Changes to a minibinder against MraZ

The target was the transcriptional regulator MraZ from a Dehalococcoidia bacterium.

Target sequence: MAFRGNFEYQLDDRNRVTLPPKFREDFAKGAVLVPGLDGCIEVYTPEGFETEAGVVERVPAYSEEGRQLRRAFFALSFDVQRDGQGRLLIPAKLLAYASIERDVVVLGNDQRLEIWDRTAWEEQESLLPTARADALQRLADGAASEGEGG

Starting binder sequence: SEEAAELERQIFRLAEKFQEYLAARKGVKSVSEFAEPEDLRLYERIMRDPAARALYQAGVALAFARSLQ

Structure prediction before any mutation:
Amino acid sequence: MAFRGNFEYQLDDRNRVTLPPKFREDFAKGAVLVPGLDGCIEVYTPEGFETEAGVVERVPAYSEEGRQLRRAFFALSFDVQRDGQGRLLIPAKLLAYASIERDVVVLGNDQRLEIWDRTAWEEQESLLPTARADALQRLADGAASEGEGG
Amino acid sequence: SEEAAELERQIFRLAEKFQEYLAARKGVKSVSEFAEPEDLRLYERIMRDPAARALYQAGVALAFARSLQ
């Protein structure tokens, strides 16, 4: 299932975010919320999360580094249930991580959803069509040149 | 391999650097606001490789957990 689109919502008084109606059935069995790569919250189906967890589980658990990595990853991965009105309760630690106070954007990113602070998303969105495409092209050209040596 | 181990270390270092920017700047939401060209190339490689992405995400979680004390 590919998740697409963006939808503006607000946290309610109990820190719940509405799931867009088109995605609610995909999360009927629950969701896993984790710190996202760009300072957002990522939302996975239980099955999608298993894929991410599988990579982390292959890091050796008997080393101190491996134990710290696994502990942090799973301790900051939160199982939540969709309520009867299609809302997700967002853990306070993830709200802090993403600097979310009230206004949010819920967006689809193919295999996962992302929950962003609205202001942060508007800043990202305003730059995406032009500057990011140009930057990626320049980096791709530079990487090809540099990679020639070895 | 040595190259794979170095790449993993680079991934964790980038995640830590990004989390430090998030914690220090409040409202910095993009790698591009702190990244050198080399960091941006690494980030783009991470985004294209599911295994690297999962390691980066775990690194972000670890860096954030450390900031909570």

Every verdict on binding here came from assessing a predicted interface, so structures and outcomes alike were computed rather than measured.

The first trial made the change Ala61→Ile in helix 3 of the starting binder, our initial reference. The alanine rested against the target's Ala72. This variant was expected to bind more weakly than the reference. It could not be placed reliably on the target, so crowding by the larger side chain was only a guess.

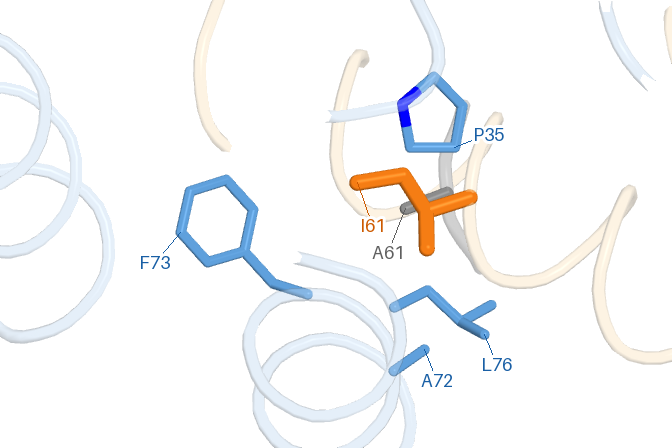
Ala61→Ile, with the old side chain gray, the new one orange, and target residues Pro35, Ala72, Phe73 and Leu76 blue. Dashes in these pictures mark polar contacts in a single prediction; only those that persist from model to model count as bonds in the text.

The second trial combined Glu44→Tyr, Ala61→Asp and Leu62→Glu. Glu44 had no steady partner, Ala61 touched target Ala72, and Leu62 lay against target Gln68, Leu69 and Ala72. In the model, these changes rendered the binder far less sticky. No dependable pose emerged. Two acids facing a largely nonpolar patch were plausible culprits, though neither was tested alone.

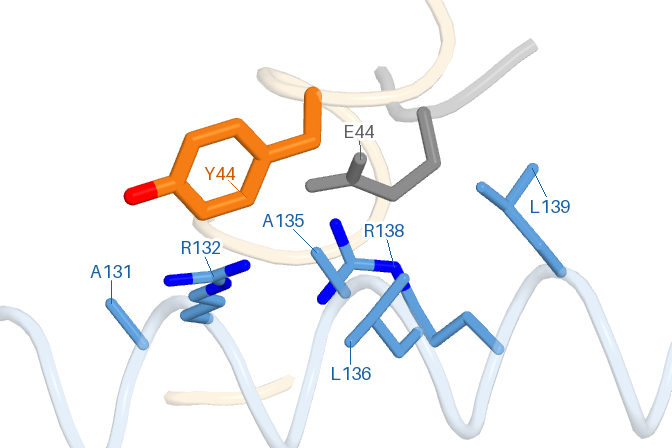
Glu44→Tyr, with target residues including Arg132, Ala135 and Leu136.

Next came Arg41→Lys and Ala58→Glu. Arg41 made no lasting contact, while Ala58 nestled against target Leu69 and Phe73. The predicted bond with the target was far weaker than the reference's. The pose was again uncertain, but burying a charge against those hydrophobic residues would probably be costly.

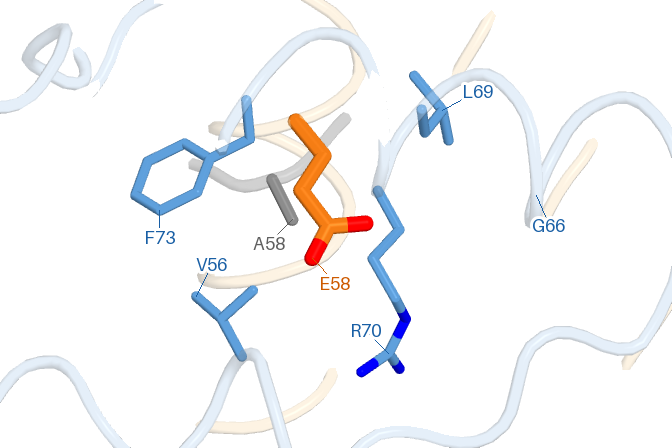
Ala58→Glu, with target residues including Leu69, Arg70 and Phe73.

The fourth trial made Phe64→Tyr in helix 3, where the ring leaned on target Tyr97. Once this change was made, the binder was predicted to grip more tightly, and it became the reference. The tyrosine touched target Leu76 and Tyr97 and hydrogen-bonded to the backbone of Lys93 and Tyr97. Its hydroxyl may have helped in this setting, although new contacts also appeared elsewhere.

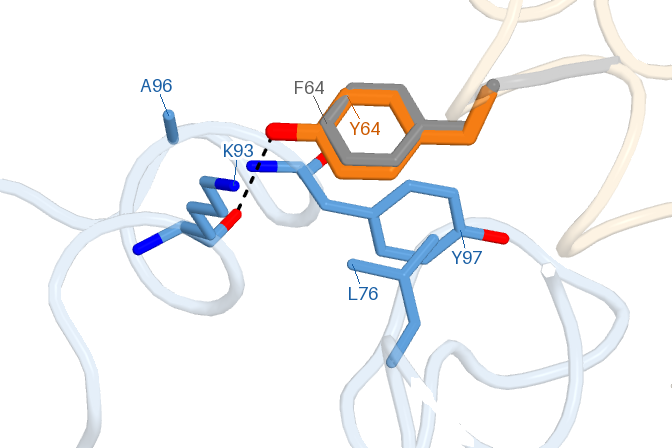
Phe64→Tyr, with target Leu76, Lys93, Ala96 and Tyr97.

The fifth trial paired Gln19→Lys with Arg25→Tyr in helix 1. Gln19 hydrogen-bonded to target Tyr97, and Arg25 had no regular partner. Against the reference, predicted binding was judged far worse. Neither new residue held on to the target, and the binder's Arg53 and Ala54 lost some packing. The missing hydrogen bond may have contributed.

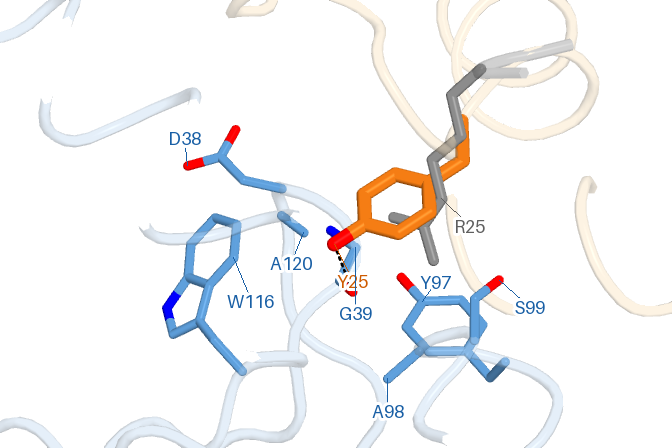
Arg25→Tyr, with target residues including Asp38, Tyr97 and Trp116.

The sixth trial brought Phe12→Leu, Phe18→Tyr and Arg66→Lys. Phe12 touched target Leu69, Phe18 had no stable contact in this reference, and Arg66 hydrogen-bonded to target Gln68. The variant was expected to show stronger binding, and all three changes were carried forward. Leu12 still reached target Leu69, Lys66 lacked a steady partner, and Tyr18 hydrogen-bonded to target Asp38. That pairing of hydroxyl and carboxylate was an attractive explanation, but its share could not be isolated.

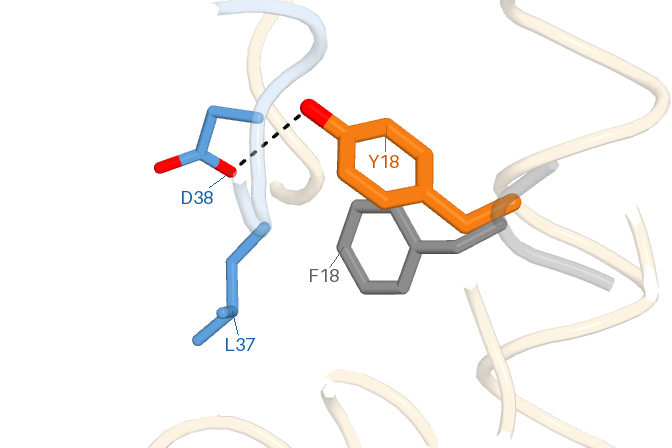
Phe18→Tyr, with target Leu37 and Asp38.

Then came Leu62→Val, at the helix 3 position covering target Gln68, Leu69 and Ala72. This rendered the modelled binder far less sticky than the reference. Valine kept the latter two contacts but lost Gln68. Its shorter reach, and perhaps its poorer fit within a helix, could explain the drop.

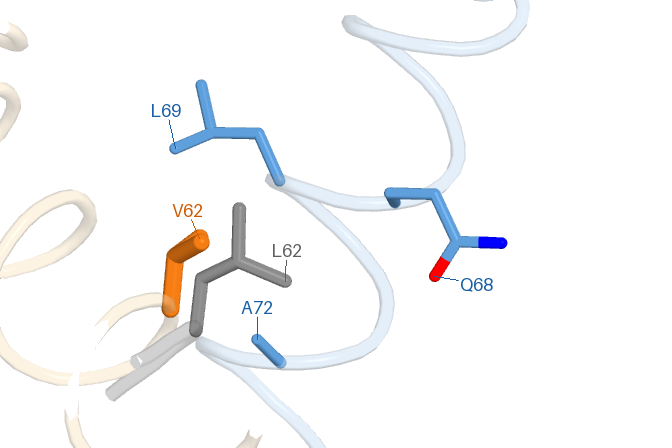
Leu62→Val, with target Gln68, Leu69 and Ala72.

The eighth trial made Tyr56→Leu in helix 3, where the tyrosine lay on target Leu37. The computed bond with the target was stronger, making this the reference. Leucine kept the same partner, so an aliphatic side chain apparently sufficed. Elsewhere, the binder's Ala4, Ala5 and Glu8 engaged target Tyr62, while hydrogen bonds to target Tyr44 disappeared. The benefit may therefore have been indirect.

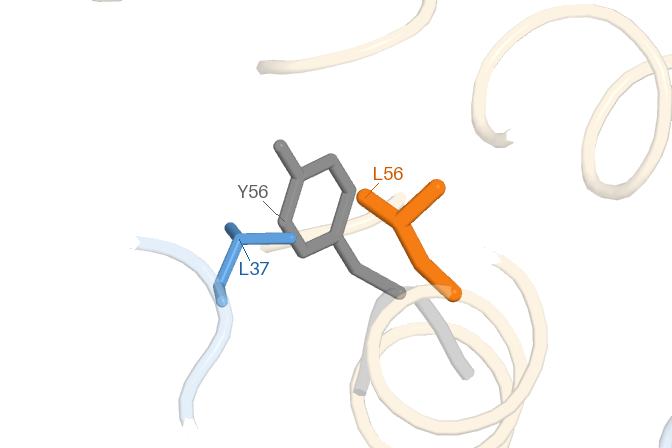
Tyr56→Leu, with target Leu37.

The ninth trial made the reversal Tyr64→Phe. The tyrosine now touched target Tyr97 and hydrogen-bonded to the backbone of target Ala96. With this change, the binder was predicted to grip about as tightly as the reference, which kept its tyrosine. Phenylalanine rested on both target residues, suggesting that the hydroxyl was dispensable in this background.

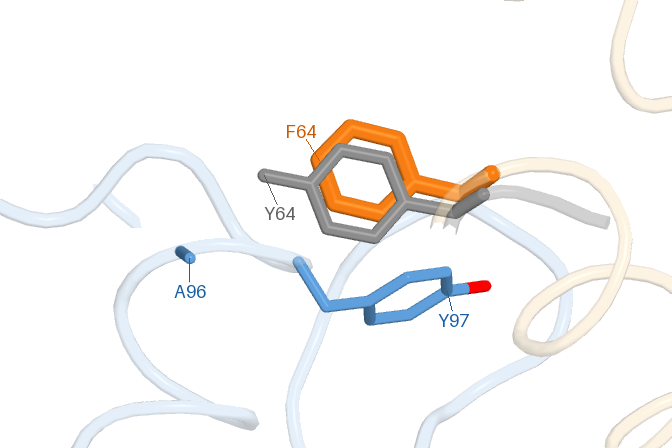
Tyr64→Phe, with target Ala96 and Tyr97.

The tenth trial applied Ala61→Ile to the current reference, where the alanine touched target Pro35. Its predicted binding was judged worse. Isoleucine reached target Pro35, Ala72, Phe73 and Leu76, yet more neighbors did not mean a better fit. Presumably the space suited a small side chain.

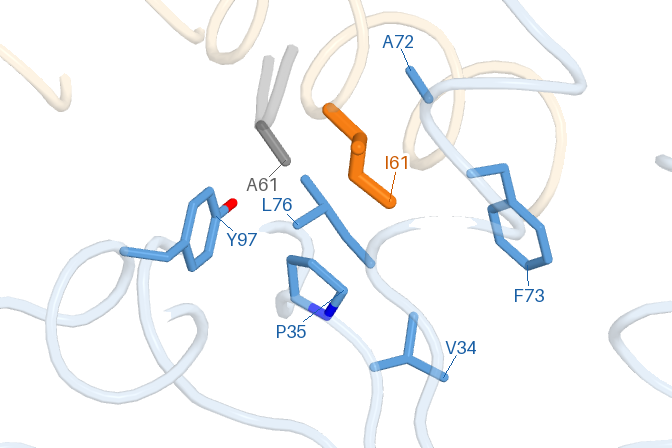
Ala61→Ile, with target residues including Pro35, Ala72, Phe73 and Leu76.

Next was Leu55→His in helix 3, where leucine contacted target Leu69 and Arg70. The variant was expected to bind more weakly than the reference. Histidine touched target Val59 instead, and the binder's Leu12 lost target Leu69. A polar ring was probably a poor substitute on this hydrophobic surface.

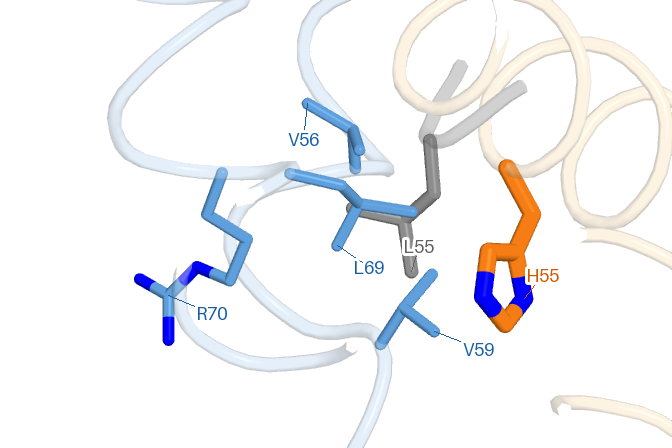
Leu55→His, with target Val56, Val59, Leu69 and Arg70.

The twelfth trial joined Ala35→Phe, in a loop, with Ala65→Met, in helix 3. Neither alanine consistently reached the target. Together the changes rendered the binder stickier in the prediction, and both entered the reference. Phe35 met target Leu127, as did the binder's Tyr18 and Val31, while Met65 covered target Ala72 and Leu76. Broader hydrophobic contact was the likely benefit, from either change or both.

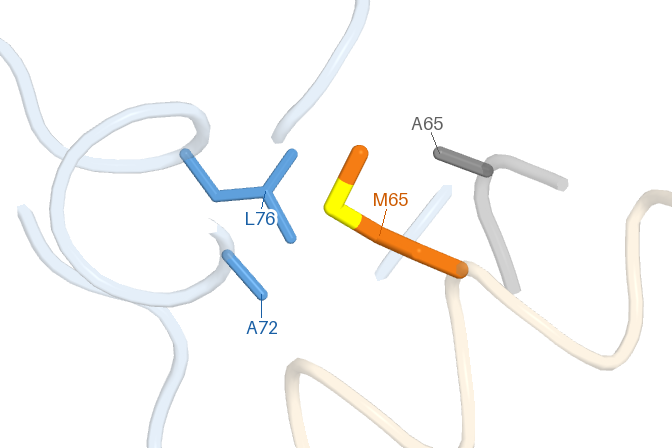
Ala65→Met, with target Ala72 and Leu76.

The thirteenth trial combined Ala5→Leu and Leu55→Ala. Ala5 touched target Tyr62, and Leu55 now lay against target Val59 and Leu69. The predicted bond was far weaker than the reference's. Leu5 kept its partner, but Ala55 only grazed its two, and the binder's Tyr18 lost packing. A gap at position 55 would fit the histidine result, though Leu5 might have shared the blame.

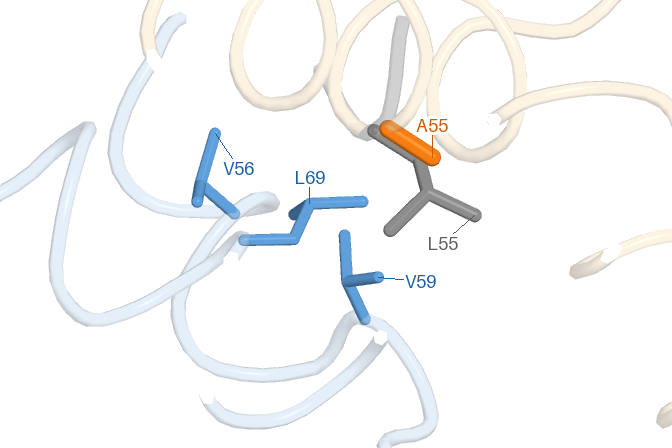
Leu55→Ala, with target Val56, Val59 and Leu69.

Then came Tyr43→Gln in helix 2, where the ring rested on target Leu127 and Leu128. Once changed, the binder was predicted to grip more loosely than the reference. Glutamine found no steady partner, the pose shifted, and the binder's Tyr18 lost packing. The broad aromatic ring had probably helped seat the binder on this target loop.

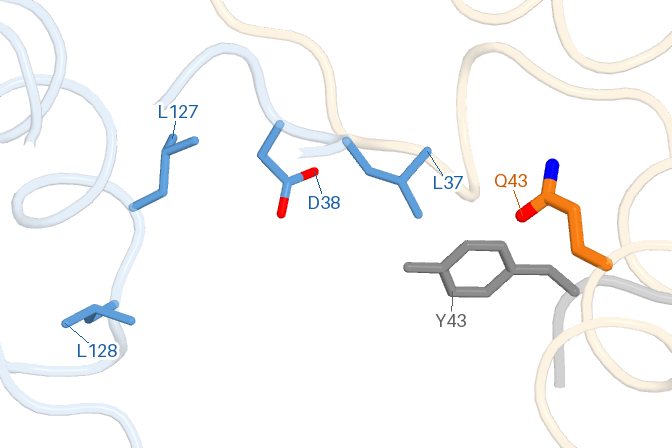
Tyr43→Gln, with target Leu37, Asp38, Leu127 and Leu128.

The fifteenth trial made Glu8→Asp, Tyr21→Asn and Phe35→Leu. Glu8 hydrogen-bonded to target Ser63 and the backbone of target Tyr62, Tyr21 brushed target Glu125, and Phe35 touched target Leu127. Predicted binding was judged worse than the reference's. In a shifted pose, Asp8 formed a salt bridge with target Arg58, while Asn21 and Leu35 made no lasting contact. Reduced reach at any of these positions could have mattered.

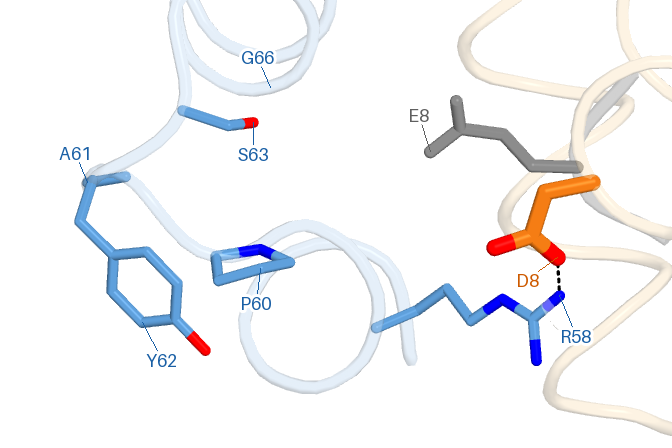
Glu8→Asp, with target residues including Arg58, Tyr62 and Ser63.

The sixteenth trial combined Ala4→Gln, Leu12→Phe and Gln57→Lys. Ala4 touched target Tyr62, and Leu12 touched target Glu65 and Leu69. Gln57 lay against target Leu37 and Phe73, hydrogen-bonding to the target's Glu42 and Pro35 backbone. Binding was expected to be on par with the reference, which stayed. Gln4 kept its partner, and Phe12 added target Gln68. Lys57 formed salt bridges with target Glu42 and Glu52 but lost the backbone bond, so gains and losses may have cancelled.

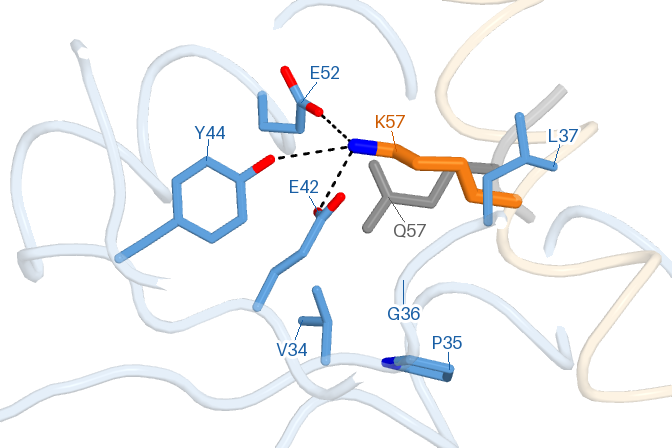
Gln57→Lys, with target residues including Pro35, Glu42, Tyr44 and Glu52.

The best design overall was thus that of the twelfth trial, predicted to bind far better than the start. It carried Phe12→Leu, Phe18→Tyr, Ala35→Phe, Tyr56→Leu, Phe64→Tyr, Ala65→Met and Arg66→Lys.

Final binder sequence: SEEAAELERQILRLAEKYQEYLAARKGVKSVSEFFEPEDLRLYERIMRDPAARALLQAGVALAYMKSLQ

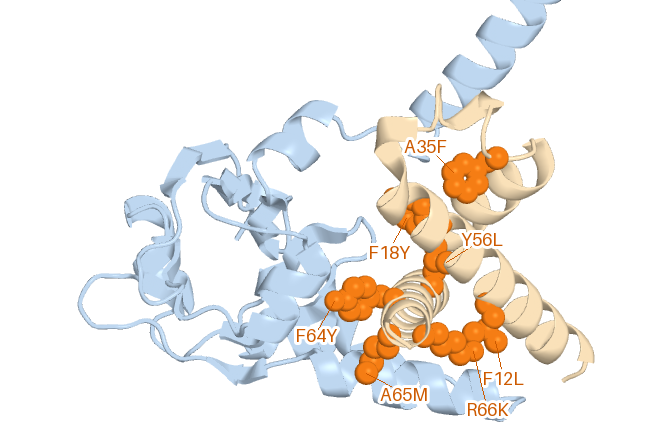
The whole final complex, with the target pale blue, the binder pale orange, and side chains that differ from the start as orange spheres.

So what did this target want? The predictions favored a closely fitted, largely nonpolar face of helix 3 against the target's Leu37, Leu69, Ala72, Phe73 and Leu76. On the binder, that meant leucines at 55, 56 and 62, small alanines at 58 and 61, and an aromatic ring at 64 beside target Tyr97.

Around that core, they favored aromatic Tyr43 on target Leu127 and Leu128. Support for hydrophobic Phe35 and Met65, and for hydrogen bonds from Tyr18 to target Asp38 and from Glu8 to target Tyr62 and Ser63, came only from combined changes. The predictions argued against extra bulk at 61, valine at 62, polar replacements at 43 or 55 and, less directly, alanine at 55 or acids on the nonpolar face.